The target is the archaeal large ribosomal subunit protein eL30.

Target sequence: MDIDRGIRVAVDTGNVILGSKRTIQSLKLGKGKLVVMASNIPEDLKEDIEYYAKLSEIPVYTHEGTSVELGSVCGKPFTVGALLIQDPGDSTILEMVG

Starting nanobody, numbered sequentially along the chain: QVQLQESGGGLVQPGGSLRLSCAASGFNFDWYTMNWVRQAPGEGREWVSSISWSGRITYYADSVKGRFTIARDNVKNTLYLLMDSLKSDDTAVYYCARANALFGFGRGEYASWGQGTQVTVSS

Structure prediction before any mutation:
């Protein structure tokens, strides 16, 4: 299973928060198993994600694609700047990049 | 550019000790979980040990628990593996590997690998 398929399976079968601000909210509470960020995430959002993820030791993976491409990977018609996997469901994504 | 260079391997008798080092450069060493992975002749790669970015959290494969100690020096950007009570089963090339995500302990795919250092345990 490649990383993009791992993300899509997590979205389809698990519990995944889509969106940078919602991801940051959950990270502030110490919740989540893996953050995936788009390559073009605004710097201020990237810095917040990295800060709060470090405090809780939640891994942060930067996807090579833009927010448009990451949205497509998630099977969504909207852009995704960042996402937070809380439950990977059937996905092995945490073993691949976690 | 990420560079990892292992050293400290050698020939040792069973029951002996060896200390491996891995010099790291080209990245923010103290943002990444670091790993030791080994590969015996004719076998696949076997995860040995992991240490968190801060050094506070360590994990070991069952086959090495109690005998191996992983450590890191974030000032010198160096990863260590102290191997005690070595057995013939420990014979392998040992690799230093960096995680693919910040702060993560994922073992499926590593972003970077060193060239390896040979450890040979023979009577």
């Amino acid at each position: 299973m490649d990383i993009d398929r791992g993300i899509r399976v997590a979205v389809d079968t698990g519990n995944v928060i889509l969106g940078s601000k919602r991801t940051i909210q959950s990270l502030k509470l110490g919740k989540g198993k893996l953050v995936v960020m788009a390559s073009n995430i605004p710097e201020d959002l990237k810095e917040d994600i990295e800060y709060y993820a470090k405090l809780s030791e939640i891994p942060v993976y930067t996807h090579e694609g833009t927010s448009v491409e990451l949205g497509s990977v998630c099977g969504k018609p909207f852009t995704v700047g960042a996402l937070l996997i809380q439950d990977p469901g059937d996905s092995t994504i945490l073993e691949m990049v976690g | 550019q990420v560079q990892l260079q292992e050293s400290g391997g050698g020939l040792v008798q069973p029951g002996g000790s060896l200390r491996l080092s891995c010099a790291a450069s080209g990245f923010n060493f103290d943002w990444y979980t670091m790993n030791w992975v080994r590969q015996a002749p004719g076998e696949g790669r076997e995860w040995v040990s992991s240490i968190s970015w801060s050094g506070r959290i360590t994990y070991y494969a069952d086959s090495v628990k109690g005998r191996f100690t992983i450590a890191r020096d974030n000032v010198k950007n160096t990863l260590y593996l102290l191997m005690d009570s070595l057995k013939s089963d420990d014979t392998a090339v040992y690799y230093c590997a960096r995680a693919n995500a910040l702060f993560g302990f994922g073992r499926g795919e590593y972003a970077s690998w060193g060239q390896g250092t040979q450890v040979t345990v023979s009577s």

Every structure and binding outcome described here comes from computation rather than measurement.

The first design changes the nanobody's threonine 33 to alanine, isoleucine 57 to threonine, leucine 102 to phenylalanine and phenylalanine 103 to leucine, and is predicted to bind more weakly than the start. In the starting CDR3, Leu102 rests against the target's Glu50 and Val60, while Phe103 covers its Ala53, Lys54, Ile58 and Val60. Thr33 in CDR1 and Ile57 in CDR2 have little or no contact. The variant cannot be placed reliably, and no one substitution can be blamed. The start remains the running best.

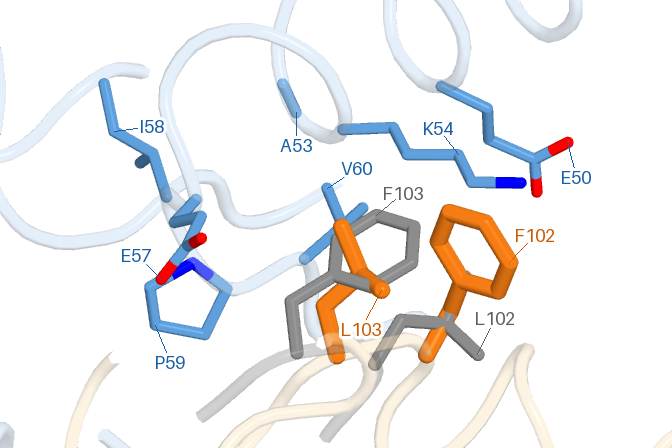
Leucine 102 to phenylalanine and phenylalanine 103 to leucine, with old side chains in gray, new ones in orange, and target residues including Glu50, Lys54 and Val60 in blue. These views use one predicted model apiece and draw its polar contacts as dashes; the text goes by what most predictions agree on, which may be fewer bonds.

Changing glycine 104 to tyrosine, phenylalanine 105 to valine, glycine 106 to glutamine and glycine 108 to methionine makes computed binding go down. This stretch of CDR3 originally binds through its main chain, with positions 105 and 106 hydrogen-bonded to the backbone of the target's Gly98, and 108 to that of Glu95. The new contacts are uncertain, but replacing the glycines together may deny the loop the shape it needs.

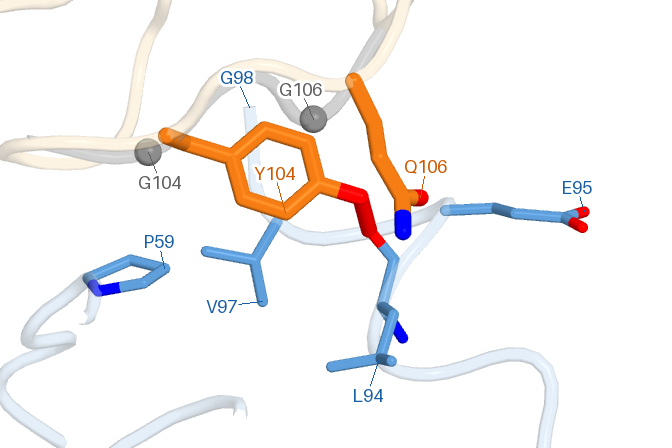
Glycine 104 to tyrosine and glycine 106 to glutamine, with the target's Pro59, Glu95 and Gly98.

A design combining asparagine 100 to arginine, alanine 101 to valine, leucine 102 to phenylalanine and glycine 104 to leucine underperforms in silico. In the running best, CDR3 residues Asn100 and Ala101 lie against the target's Tyr61, and Leu102 pairs its backbone with the target's Val60. Every replacement is larger, so crowding is plausible, although there is no dependable model of the complex to confirm it.

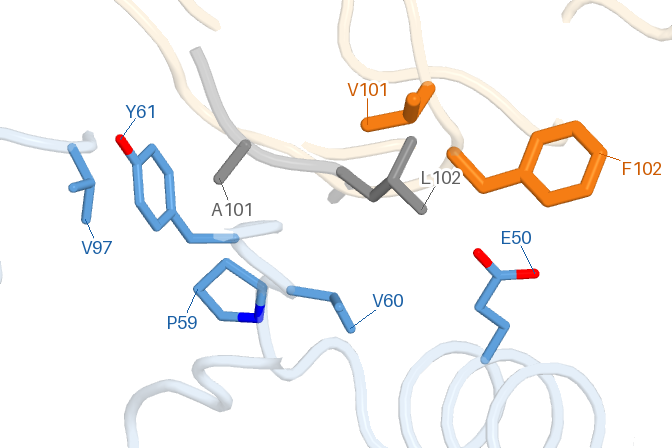
Leucine 102 to phenylalanine and alanine 101 to valine, near the target's Glu50, Val60 and Tyr61.

Glycine 108 to glutamine, on its own, leaves computed binding about the same. The glycine's backbone hydrogen bond to the target's Glu95 gives way to packing of the glutamine against the target's Met96. One contact seems to compensate for the other, and the substitution is not carried forward.

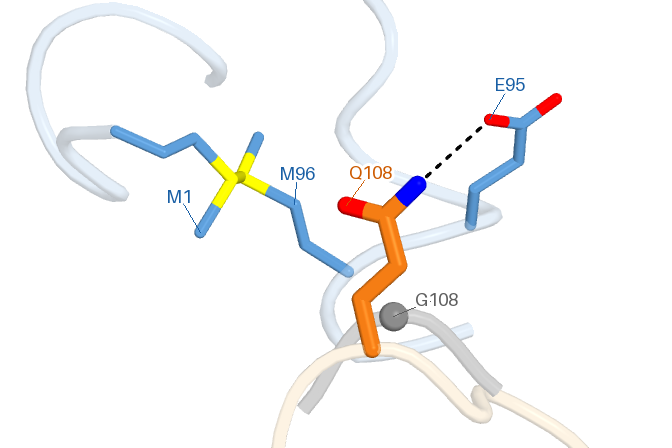
Glycine 108 to glutamine, with the target's Met1, Glu95 and Met96.

Alanine 101 to glutamate is predicted to impair binding. The alanine's small side chain sits against the target's Tyr61, whereas the glutamate variant finds no well-defined binding position. A longer, charged side chain probably fits poorly here, since a carboxylate is costly to shield from water without a partner.

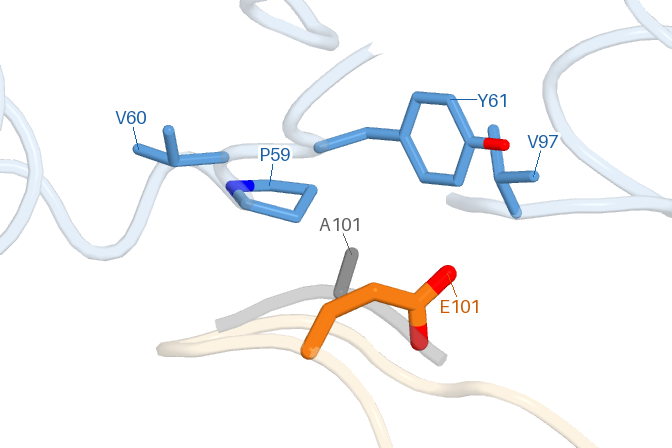
Alanine 101 to glutamate, among the target's Pro59, Val60, Tyr61 and Val97.

With arginine 107 changed to tyrosine in CDR3, the nanobody is predicted to bind more weakly. Arg107 makes a main-chain hydrogen bond with the target's Glu95, and the tyrosine's contacts cannot be assigned. Tyrosine could in principle make the same bond, so that contact alone does not explain the result.

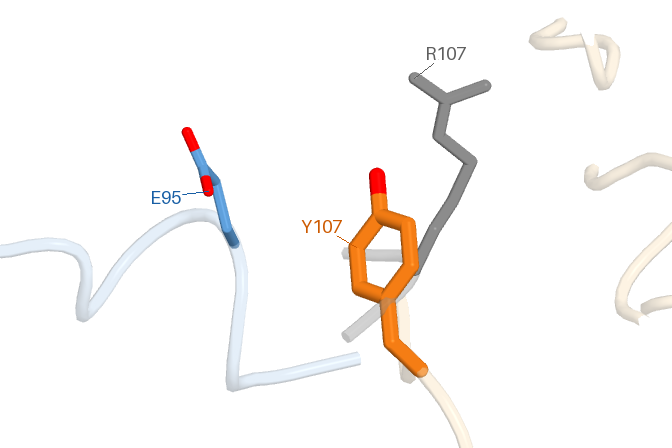
Arginine 107 to tyrosine, beside the target's Glu95.

Serine 52 to arginine, in CDR2, is predicted to diminish binding. The serine only grazes the target's Glu57. An arginine might seem a natural partner for that acid, but no trustworthy arrangement emerges, perhaps because there is too little room for so long a side chain.

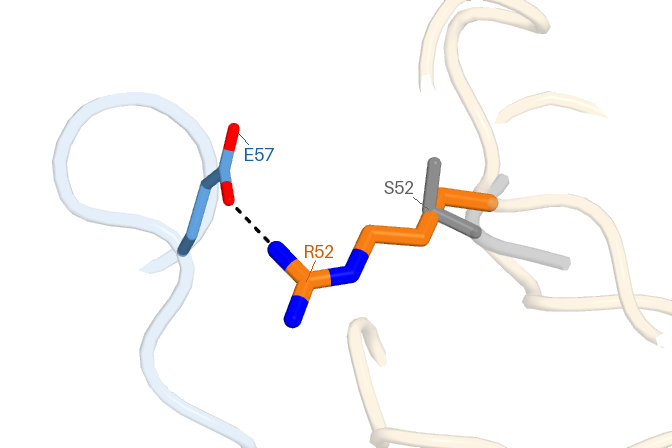
Serine 52 to arginine, beside the target's Glu57.

Computed binding goes down when phenylalanine 103 is changed to glycine. The ring spans the target's Ala53 and Lys54 on a helix, Ile58 in a loop and Val60 on a strand. Glycine offers nothing to cover this largely nonpolar patch and also makes CDR3 more flexible. Either effect could explain why the variant has no clear placement.

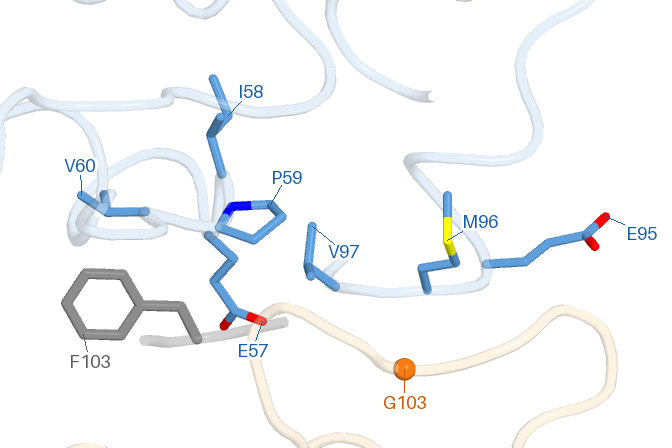
Phenylalanine 103 to glycine, with the variant laid onto the earlier design's pose near the target's Ile58, Pro59 and Val60.

The next design changes leucine 102 to lysine and is predicted to bind far more tightly. Lysine keeps the backbone hydrogen bond with the target's Val60 and forms a salt bridge with its Glu50, which leucine merely leaned against. That pairing appears to outweigh the nearby positive charge of the target's Lys46. Neighbors in CDR3 gain too: Phe103 now reaches Glu50, while Asn100 bonds to the backbone of the target's Met96 and touches its Val97. This design becomes the running best.

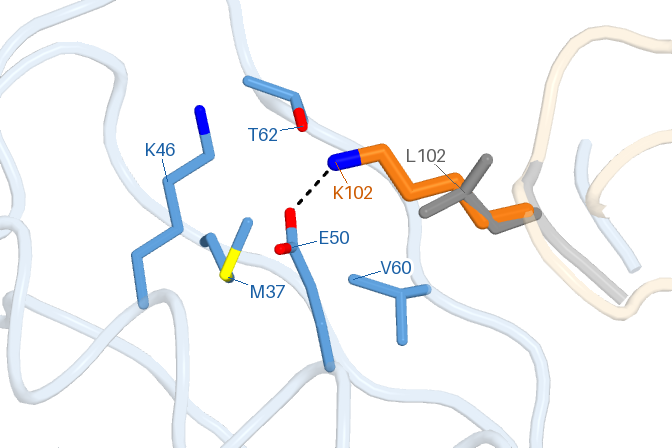
Leucine 102 to lysine, with the target's Lys46, Glu50 and Val60.

On that background, asparagine 28 to threonine, aspartate 30 to serine, phenylalanine 105 to asparagine and glycine 106 to alanine are together predicted to improve binding. Positions 28 and 30, in CDR1, have no lasting target contact before or after. Positions 105 and 106 give up their backbone bonds to the target's Gly98, which Ala106 just brushes. In exchange, Asn105 hydrogen-bonds to the target's Glu57, and the nanobody's Glu109 settles against the target's Met96. The new polar contact may help, but no substitution is tested separately. All four pass into the new running best.

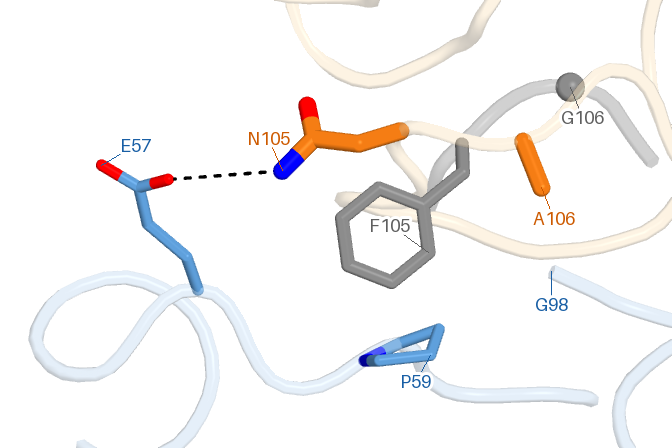
Phenylalanine 105 to asparagine and glycine 106 to alanine, with the target's Glu57, Pro59 and Gly98.

Tryptophan 53 to alanine sends computed binding sharply down. In the running best, this CDR2 tryptophan lies against the target's Lys54 and Glu57, and alanine holds on to neither. The broad ring probably matters because it can cover the hydrocarbon portions of those long, charged side chains.

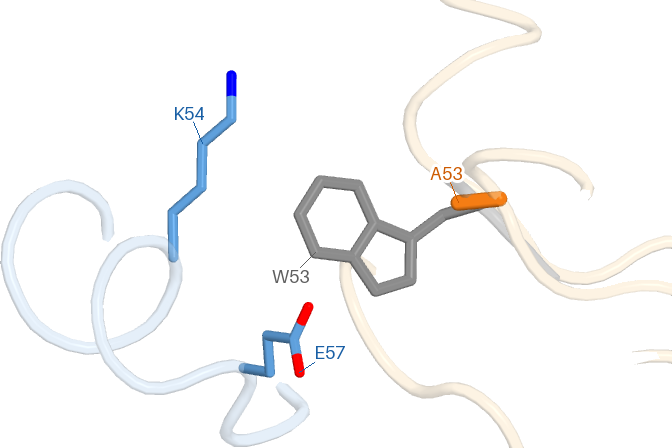
Tryptophan 53 to alanine, opposite the target's Lys54 and Glu57.

Threonine 33 to alanine, now made alone, is predicted to impair binding severely. Neither residue makes steady contact with the target, yet two CDR3 residues lose hydrogen bonds: Asn100 to the backbone of the target's Met96, and Asn105 to its Glu57. This suggests that the CDR1 threonine helps hold CDR3 in its binding shape from within the nanobody.

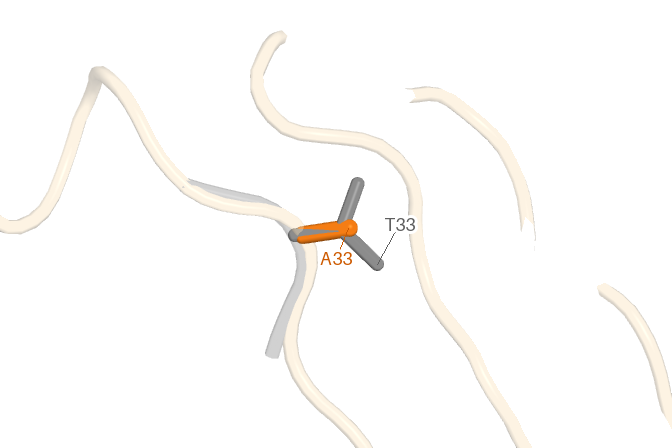
Threonine 33 to alanine, with no target residue close enough to be drawn.

A design changing tryptophan 53 to glutamate underperforms by a wide margin in silico. The ring that covered the target's Lys54 and Glu57 is gone, and the complex is no longer modelled with confidence. Glutamate could be repelled by Glu57, but since alanine also fares badly, loss of the aromatic surface is the simpler inference.

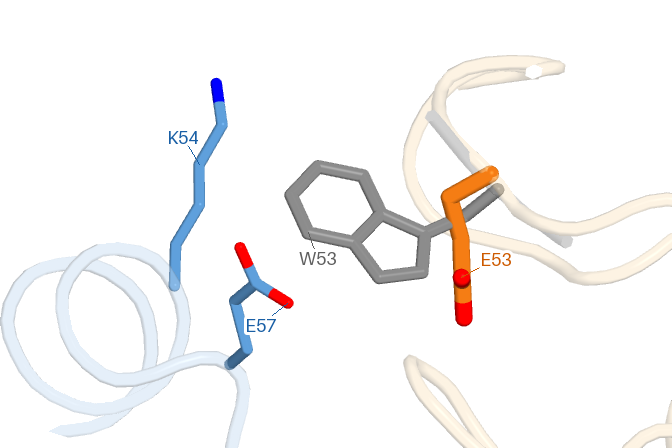
Tryptophan 53 to glutamate, with the variant laid onto the earlier design's pose beside the target's Lys54 and Glu57.

Glycine 108 to proline is predicted to diminish binding. By this stage the glycine only skims the target's Glu95, Met96 and Gly98, and proline has no persistent contact. Glutamine was tolerated here on the starting background, so the likely difficulty is proline's restricted backbone and missing amide hydrogen, more than the presence of a side chain.

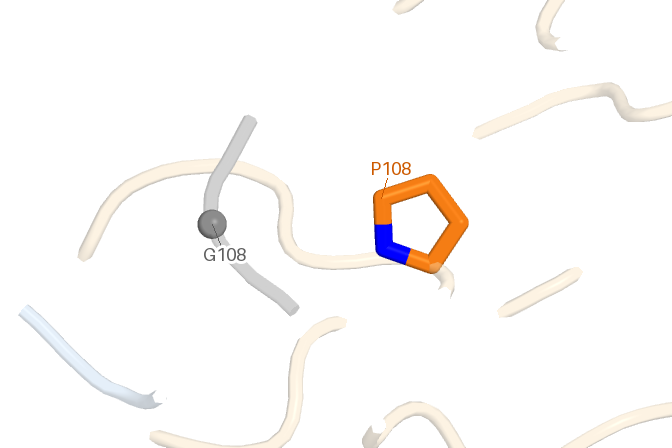
Glycine 108 to proline, with the old nanobody laid onto the new pose and no target residue near enough to be drawn.

Glutamate 109 to arginine, in CDR3, is predicted to boost binding. The glutamate touches the target's Met96 and shares a backbone hydrogen bond with it. Arginine instead lies along the target's Glu95, Met96, Val97 and Gly98 and bonds to the backbone of its Leu94 and Glu95. A positive hydrogen-bond donor should suit the carbonyls exposed at the end of this helix better than an acid does. Although the nanobody's Asn100 loses its packing against the target's Tyr61, this design becomes the running best.

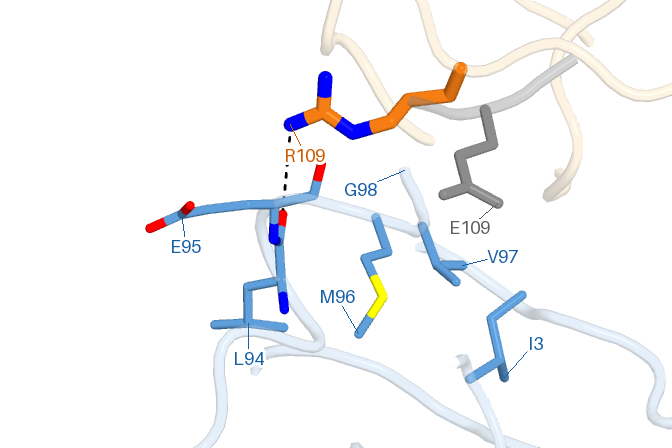
Glutamate 109 to arginine, along the target's Leu94 through Gly98.

Asparagine 100 to serine makes no appreciable difference to computed binding. Asparagine bonds to the backbone of the target's Met96 and Gly98 and rests on its Val97. Serine keeps the Gly98 bond and trades the rest for contact with the target's Tyr61. Either small polar residue seems adequate, and the running best retains asparagine.

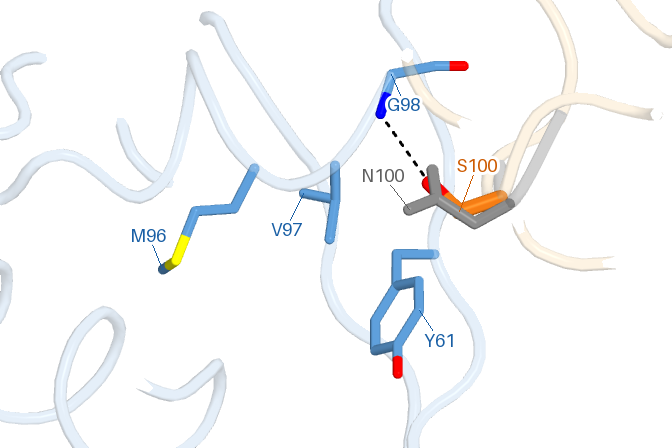
Asparagine 100 to serine, with the target's Tyr61, Met96, Val97 and Gly98.

With lysine 102 changed to phenylalanine, the nanobody is predicted to bind far more weakly. The substitution removes the salt bridge to the target's Glu50, and the model is too uncertain to show whether the backbone bond to its Val60 survives. As leucine is also inferior to lysine, this position appears to favor a flexible, positive side chain over nonpolar bulk. Lysine stays.

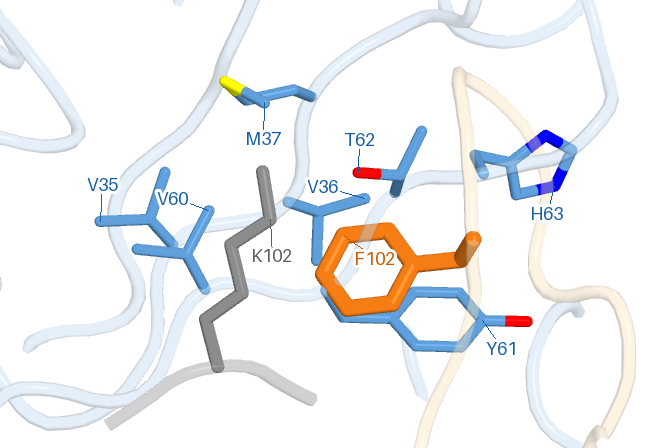
Lysine 102 to phenylalanine, with the variant laid onto the earlier design's pose near the target's Met37, Val60 and Thr62.

The best design overall is the one completed by glutamate 109 to arginine. It also carries asparagine 28 to threonine, aspartate 30 to serine, leucine 102 to lysine, phenylalanine 105 to asparagine and glycine 106 to alanine. Its interface is modelled with confidence, and it is predicted to bind far more tightly than the start.

Final sequence: QVQLQESGGGLVQPGGSLRLSCAASGFTFSWYTMNWVRQAPGEGREWVSSISWSGRITYYADSVKGRFTIARDNVKNTLYLLMDSLKSDDTAVYYCARANAKFGNARGRYASWGQGTQVTVSS

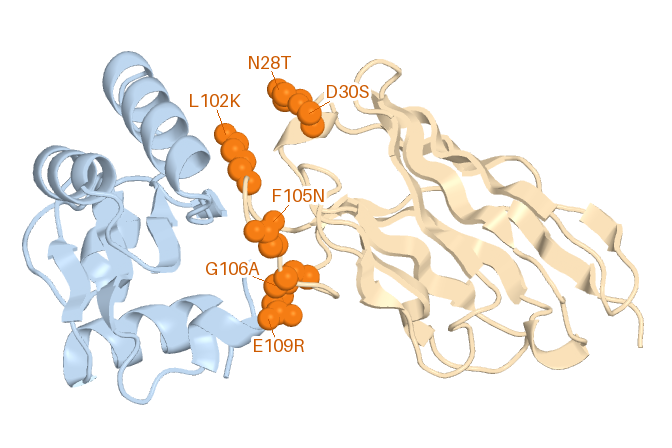
The whole final complex, with the target in pale blue, the nanobody in pale orange and the side chains that differ from the start as orange spheres.

The predictions favor a binder whose CDR3 reaches from the target's helix around Glu50, across the strand at Val60 and Tyr61, to the end of its chain. The clearest preferences are for lysine at nanobody position 102, pairing with the target's Glu50 while its backbone bonds to Val60, and arginine at 109, donating hydrogen bonds to the target's backbone at Leu94 and Glu95. Large aromatic side chains are favored at nanobody positions 53 and 103, covering the surface around the target's Lys54.

Around these, the predictions favor a small polar residue at nanobody position 100, alanine at 101 and threonine at 33, even though the last makes no steady target contact. In the final model, the nanobody's Trp31 also lies against the target's Glu50, while its Arg56 and Asn105 meet the target's Glu57 through a salt bridge and a hydrogen bond respectively, though none of these is tested alone.

The substitutions to avoid are those that strip the rings from 53 or 103, or place alanine at 33, glutamate at 101, phenylalanine at 102, tyrosine at 107 or proline at 108. Enlarging several small CDR3 residues at once is also disfavored. Positive charge is not a general remedy, as arginine at 52 shows: it is predicted to help where the side chain fits and can reach a specific acid or backbone carbonyl.